# Reading a nanobody interface with acylphosphatase

The starting design is a 123-residue nanobody modelled against the strands and loops of an acylphosphatase from Bacteroidota.

Starting nanobody: EVQLLESGGGEVQPGGSLRLSCAASGFTGHVIASSWYRQAPGKQREWVSTIFMDGRTDYAESVKGRFTISRDNAKNTLYLQMSSLRAEDTAVYYCAKVYYDDSLDDDEDNAYWGQGTLVTVKP

Target: MKKTISIFVSGKVQGVCYRQSTKSRAIEFGITGFVQNLKNGNVHIIATGTDLQLSQLIEWCRHGPDAAIVQNVEVTEIPLQEFDSFKIIRF

This is the structural model for those sequences.
């Protein structure tokens, strides 16, 4: 059964390929949704998948790519949203 | 075609309040984030506030505690309640909305912008 989560990642997470790496991992795990940079320096992810798929993404988010320094990962379940792919959203 | 129309701007005394609205039409797909920006004369456009798909809000430090962003999804309308207004808040206020659109590449801009509404706080 699929569910949707909202993930906020804080730390040194912009300018370190966090979004590109997140997209690659999400596709590998079979997750749809999107990732974006926030004006406050955080990264925001909306991800839809099974519990197993989402657990894999959450664990990856705690480490991020090599250049990232992740301080906090906040996860909240939200009502199910369906997406056709996983995208980087620019704003 | 997506259109965003701001309203609610005007002249106000320092310490006063205004409520801005942004009506959206013609959109497709999910609204990922809705934001207010402002541009004072001779300055670059600056971010003011965002409300995200999950309902979380965020604010520029200069407006925290004075401005409140909200939305009415049934009316496709974004709001900015401004209070304790100061002369430095004088600007054209723009709304922007980001849509999830599978037809756009990752490098493409997903944001749509309104034409702006002028807020003048008298000195």
């Amino acid at each position: 059964m699929k569910k949707t989560i909202s993930i906020f990642v804080s730390g040194k997470v912009q300018g370190v390929c966090y979004r590109q790496s997140t997209k690659s991992r999400a596709i590998e795990f079979g997750i749809t949704g999107f990732v974006q940079n926030l004006k406050n320096g955080n990264v925001h992810i909306i991800a839809t998948g099974t519990d197993l798929q989402l657990s894999q993404l959450i664990e990856w988010c705690r480490h991020g790519p090599d250049a990232a320094i992740v301080q906090n990962v906040e996860v909240t379940e939200i009502p199910l949203q369906e997406f056709d792919s996983f995208k980087i959203i620019r704003f | 075609e997506v259109q965003l129309l701001e309203s609610g701007g005007g002249e106000v005394q320092p310490g006063g309040s205004l409520r801005l609205s942004c009506a959206a039409s013609g959109f497709t797909g999910h609204v990922i984030a809705s934001s207010w920006y402002r541009q004072a004369p001779g300055k670059q456009r600056e971010w003011v506030s965002t409300i995200f798909m999950d309902g979380r809000t965020d604010y520029a430090e200069s407006v925290k505690g004075r401005f409140t962003i909200s939305r009415d999804n049934a009316k496709n309308t974004l709001y900015l309640q401004m209070s304790s207004l100061r002369a430095e808040d004088t600007a054209v206020y723009y709304c922007a909305k980001v849509y999830y659109d599978d037809s756009l590449d990752d490098d493409e801009d997903n944001a749509y912008w309104g034409q702006g509404t002028l807020v003048t706080v008298k000195p």

The binder's CDR1 lies by target F34 and F83, CDR2 covers the strands around target F8, and CDR3 follows the target's C-terminal stretch to F91. Numbering is sequential along each chain and follows no antibody scheme. All structures and binding outcomes here are computational estimates, and none has been measured. Each trial mutates the parent, the best design so far.

## Trial 1: H30S, I32L, V98F

Q: Binder H30 touches target E82 and F83, I32 meets target F34 and I89, and V98 meets target F91. What do H30S, I32L and V98F do together?

A: Predicted affinity is lower. With no reliable pose, new contacts are unknown, and no single mutation can be blamed.

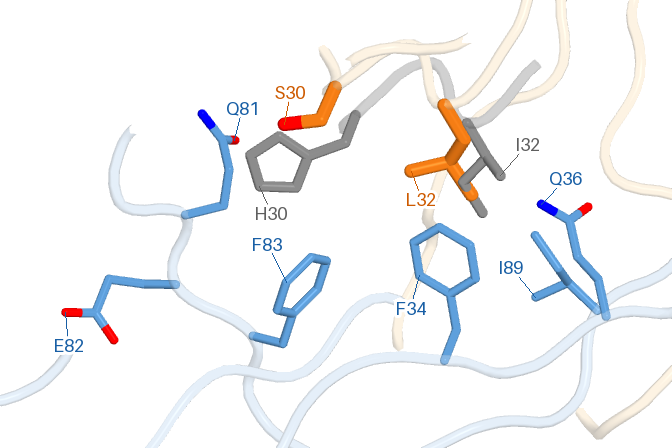
I32L and H30S near target F34 and F83, with old side chains gray, new ones orange and target residues blue. The close-ups each come from a single predicted structure, whose polar contacts are dashed; the text follows the consensus of the predictions, so the two can differ.

## Trial 2: R56E

Q: Binder R56 rests on target F8 and forms a salt bridge with target E74. What follows from R56E?

A: It is predicted to impair binding. The pose is uncertain, but glutamate probably turns attraction to E74 into repulsion.

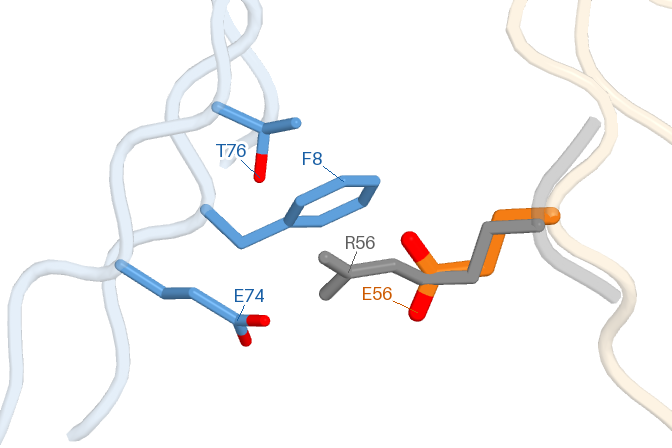
R56E beside target F8 and E74.

## Trial 3: F52W

Q: Binder F52, in CDR2, sits against target F8, L38 and H44. How does F52W fare?

A: It underperforms in silico and yields no dependable pose. The larger indole ring may fit this space poorly.

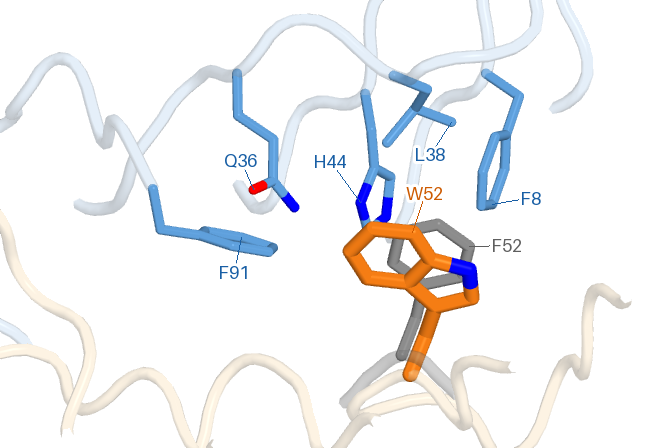
F52W among target F8, L38 and H44.

## Trial 4: D54Q, D58T, A111F

Q: Binder D54 and D58 hydrogen-bond to target S6 and N40 respectively, while binder A111 touches target F91. What about D54Q, D58T and A111F?

A: Predicted affinity is far lower, with no clear pose. Disturbed hydrogen bonds or crowding at F91 could each contribute.

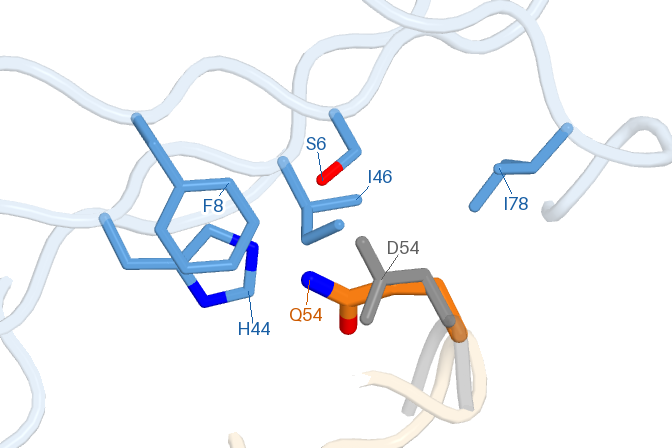
D54Q laid onto the parent's pose, near target S6 and F8.

## Trial 5: V98I

Q: Binder V98, in CDR3, leans on target F91. Does the extra carbon of V98I matter?

A: It is predicted to be tolerated, without gain, so the parent stays. Isoleucine still meets F91, which suggests that either branched side chain serves.

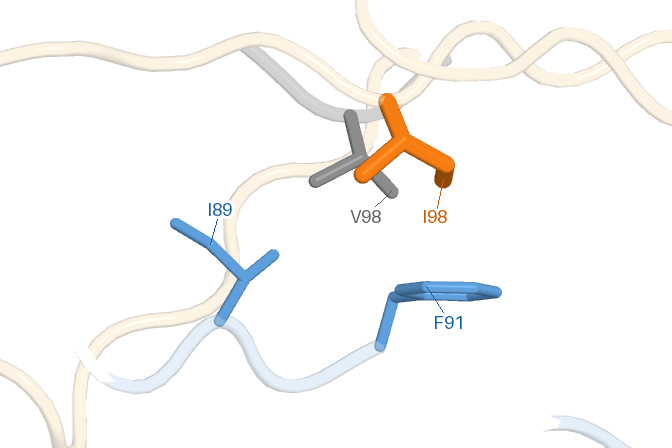
V98I beside target I89 and F91.

## Trial 6: H30K, V98D, D106L

Q: Binder H30 contacts target E82 and F83, V98 meets target F91, and D106 pairs with target K23. How do H30K, V98D and D106L compare?

A: The combination is predicted to be damaging, and its placement is unresolved. Losing a salt bridge and putting charge against F91 are both plausible costs.

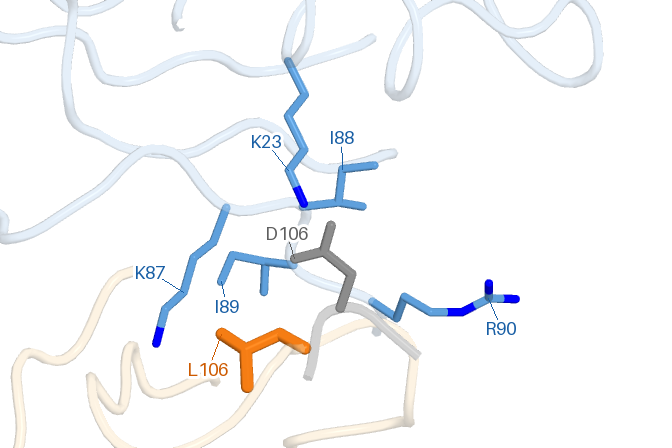
D106L near target K23 and I88.

## Trial 7: R56L, D106R, N110I

Q: Binder R56 and D106 form salt bridges with target E74 and K23, and binder N110 touches target I89. What happens with R56L, D106R and N110I?

A: The variant underperforms in silico, with no trustworthy pose. Neither original salt bridge can form, a likely cause that this trial cannot isolate.

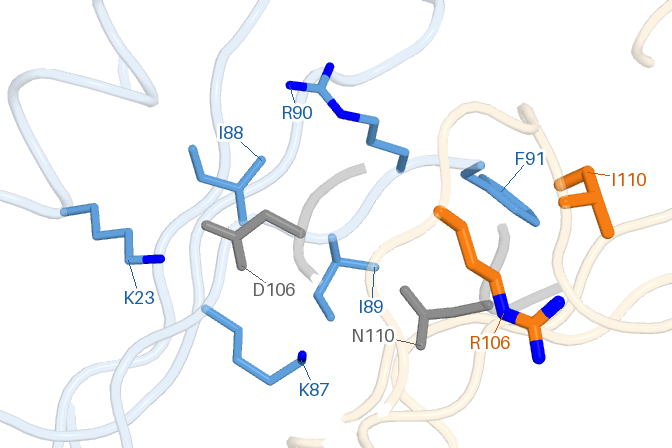
D106R and N110I laid onto the parent's pose, near target K23 and I89.

## Trial 8: D58S

Q: Binder D58, in CDR2, hydrogen-bonds to target N40. What does D58S do?

A: Predicted affinity is lower. The geometry is uncertain, but serine may be too short to reach N40, or the charge may matter.

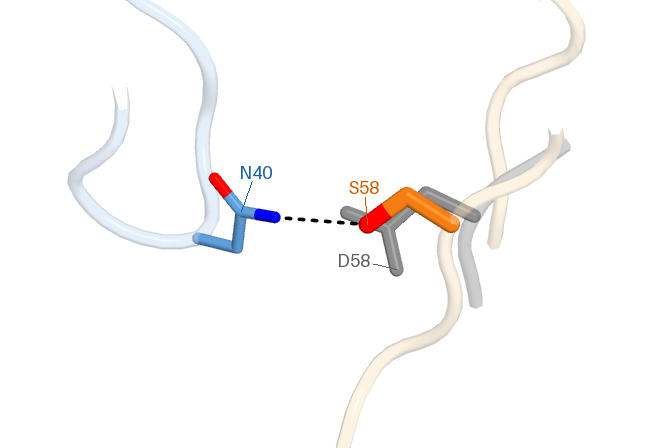
D58S beside target N40.

## Trial 9: Y100D

Q: Binder Y100, in CDR3, lies against target F34, F83 and K87 and hydrogen-bonds to target S85. How does Y100D fare?

A: It is predicted to impair binding severely, and no convincing pose emerges. A short, charged aspartate presumably cannot replace both the ring's packing and the hydroxyl's reach.

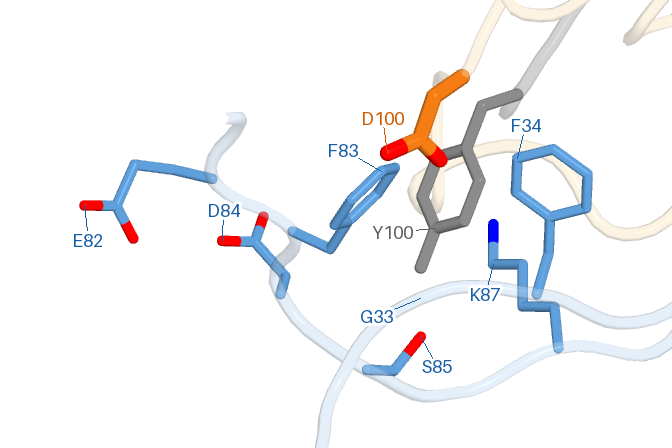
Y100D among target F34, F83, S85 and K87.

## Trial 10: D54L

Q: Binder D54, in CDR2, hydrogen-bonds to target S6 and touches target F8. What is the effect of D54L?

A: It underperforms this parent in silico. No firm pose is available, but leucine may give up the hydrogen bond without compensation here.

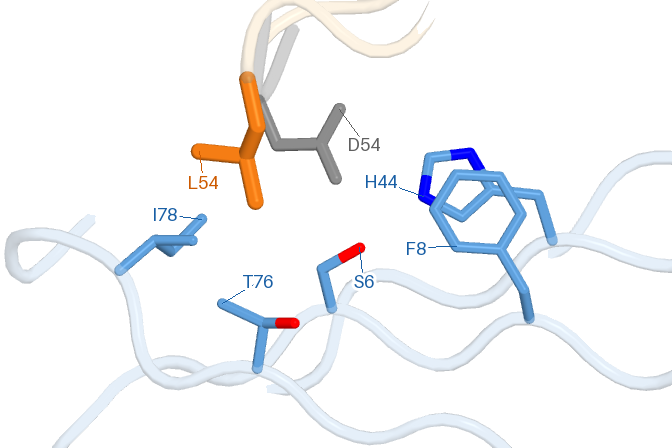
D54L near target S6, F8 and H44.

## Trial 11: D106W

Q: Binder D106, in CDR3, pairs with target K23 and hydrogen-bonds to the backbone of target I88. What comes of D106W?

A: The mutation is predicted to be damaging, leaving the pose in doubt. Every replacement tried here removes the carboxylate, suggesting that its polar contacts matter.

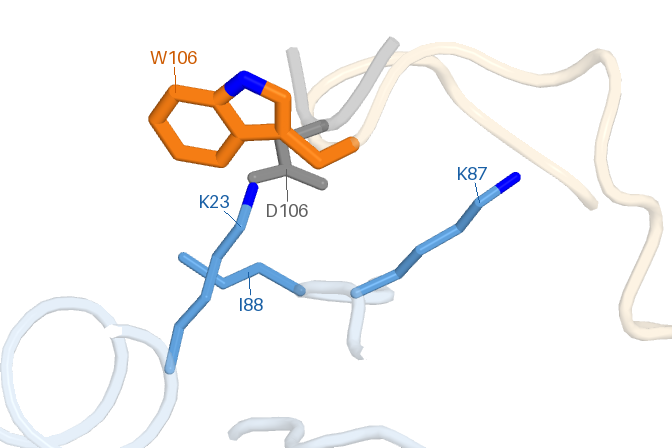
D106W beside target K23, K87 and I88.

## Trial 12: F52Y

Q: Binder F52 contacts target F8, L38 and H44. What does adding a hydroxyl through F52Y do?

A: The variant outperforms in silico and becomes the parent. Y52 keeps L38 and H44 but leaves F8, while binder M53 gains target F83. A single aromatic ring seems to fit, though these contacts do not clearly explain the gain.

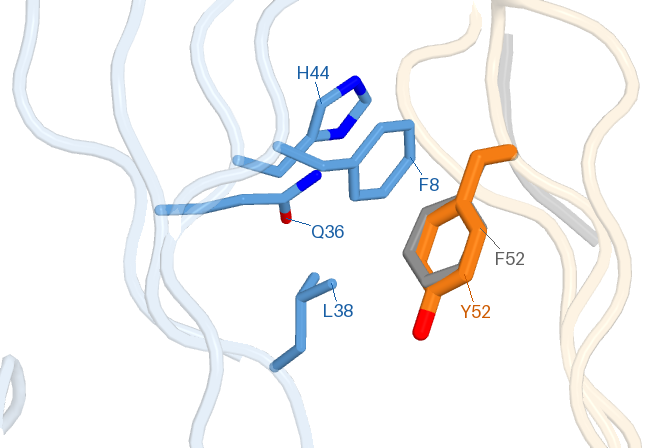
F52Y among target F8, L38 and H44.

## Trial 13: D102P

Q: Binder D102, in CDR3, touches the like-charged target D84 and now hydrogen-bonds to target S85. How does D102P compare?

A: Predicted affinity is about the same, and the parent stays. Proline still touches D84, and relief from repulsion may offset the lost hydrogen bond.

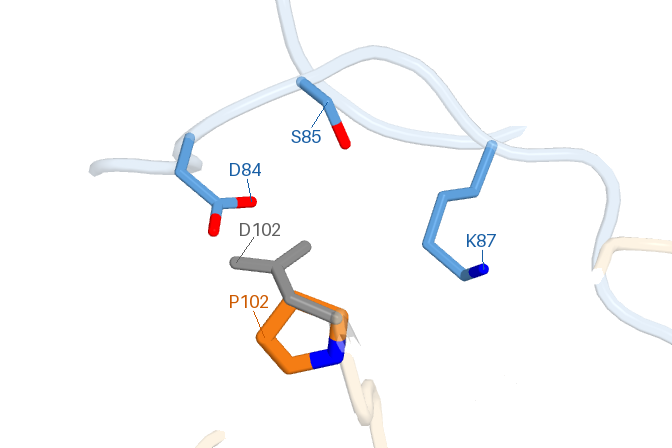
D102P beside target D84 and S85.

## Trial 14: D54L

Q: Binder D54 still contacts target S6 and F8. What does D54L do alongside binder Y52?

A: Here it is predicted to improve binding and is carried forward. L54 meets target H44, I46 and I78, and Y52 gains a hydrogen bond to the target K39 backbone, although binder D58 loses its bond to target N40. Only position 52 differs from trial 10, so tyrosine may let leucine settle on this largely hydrophobic patch.

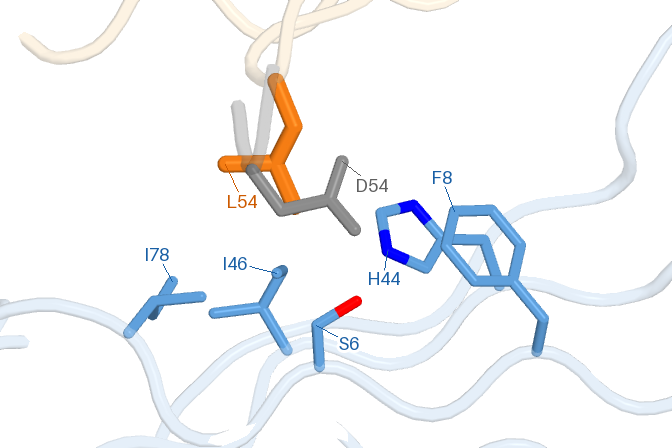
D54L near target H44, I46 and I78.

## Trial 15: D102P, D107Q, A111G

Q: Binder D102 sits near target D84, D107 forms a salt bridge with target R90, and A111 touches target F91. What follows from D102P, D107Q and A111G?

A: The set is predicted to be advantageous and joins the parent. P102 rests on D84, while Q107 and G111 only graze their partners. Binder D109 gains F91, and binder N110 makes a backbone hydrogen bond with R90. CDR3 may seat better overall, but no single mutation can be credited.

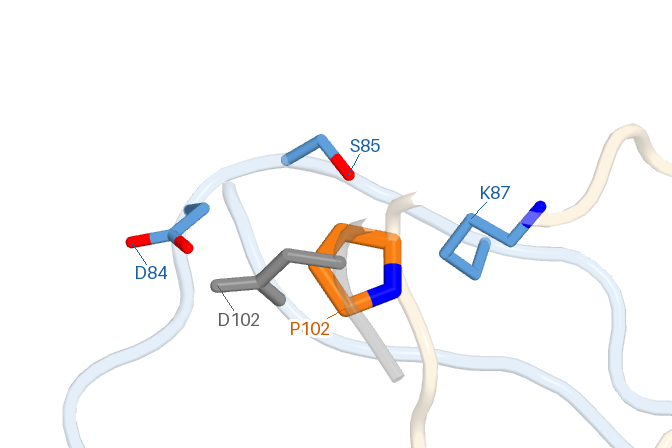
D102P near target D84, S85 and K87.

## Trial 16: Y52R

Q: Binder Y52 now touches target Q36 and L38 and bonds to the target K39 backbone. What about Y52R?

A: Predicted affinity is far lower, with no credible pose. Arginine probably sacrifices ring packing while bringing positive charge close to K39.

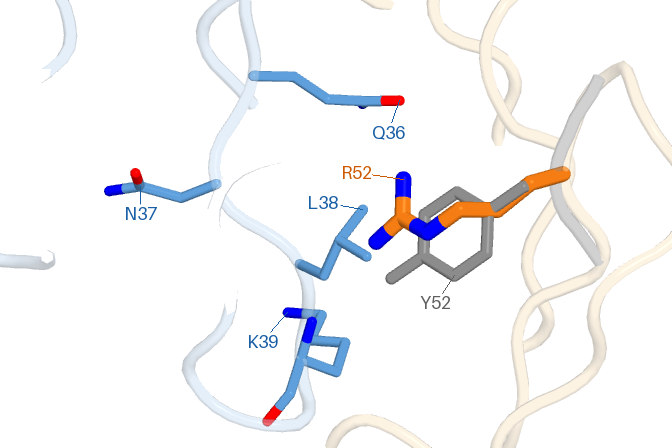
Y52R laid onto the parent's pose, near target Q36, L38 and K39.

## Trial 17: N110S

Q: Binder N110, in CDR3, touches target I89 and hydrogen-bonds to the target R90 backbone. How does N110S fare?

A: It is predicted to be tolerated, without gain, and the parent stays. Serine makes no lasting contact, but shifts elsewhere, such as binder I32 regaining I89, may compensate.

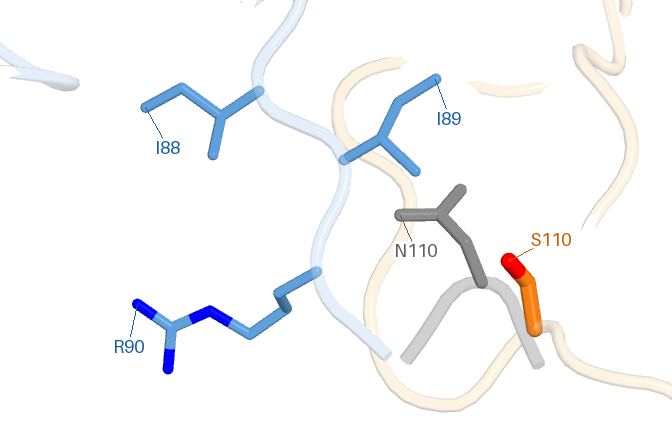
N110S beside target I89 and R90.

## The resulting design

The best design comes from trial 15 and carries F52Y, D54L, D102P, D107Q and A111G. It far outperforms the start in silico, and its interface is confidently modelled.

Final nanobody: EVQLLESGGGEVQPGGSLRLSCAASGFTGHVIASSWYRQAPGKQREWVSTIYMLGRTDYAESVKGRFTISRDNAKNTLYLQMSSLRAEDTAVYYCAKVYYDPSLDDQEDNGYWGQGTLVTVKP

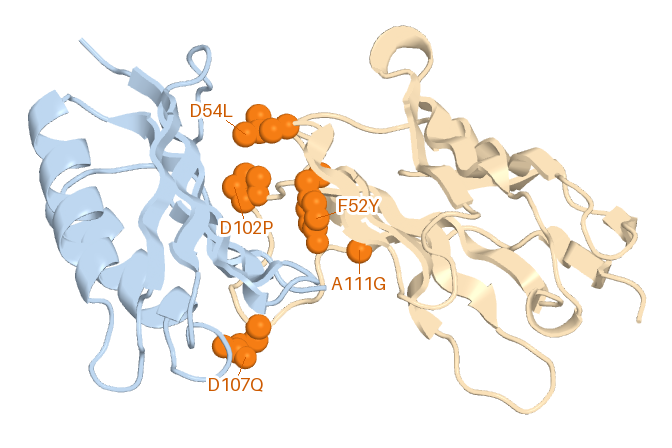
The final complex, with the target pale blue, the binder pale orange and side chains that differ from the start as orange spheres.

## What this target wants

In CDR3, the predictions favor tyrosine at binder position 100 against target F34 and F83, and aspartate at 106 opposite target K23. Valine or isoleucine at 98 suits target F91. Binder P102, Q107 and G111 are favored as a group, while position 110 accepts serine.

In CDR2, they favor tyrosine at 52 and, in its company, leucine at 54 facing target I78. Binder R56 and D58 are best retained, although their replacements are tested only on the starting design and their original polar contacts are absent from the final model.

The predictions argue against tryptophan or arginine at binder position 52, leucine at 54 alongside binder F52, an acid at 56 or 100, and loss of the carboxylate at 106.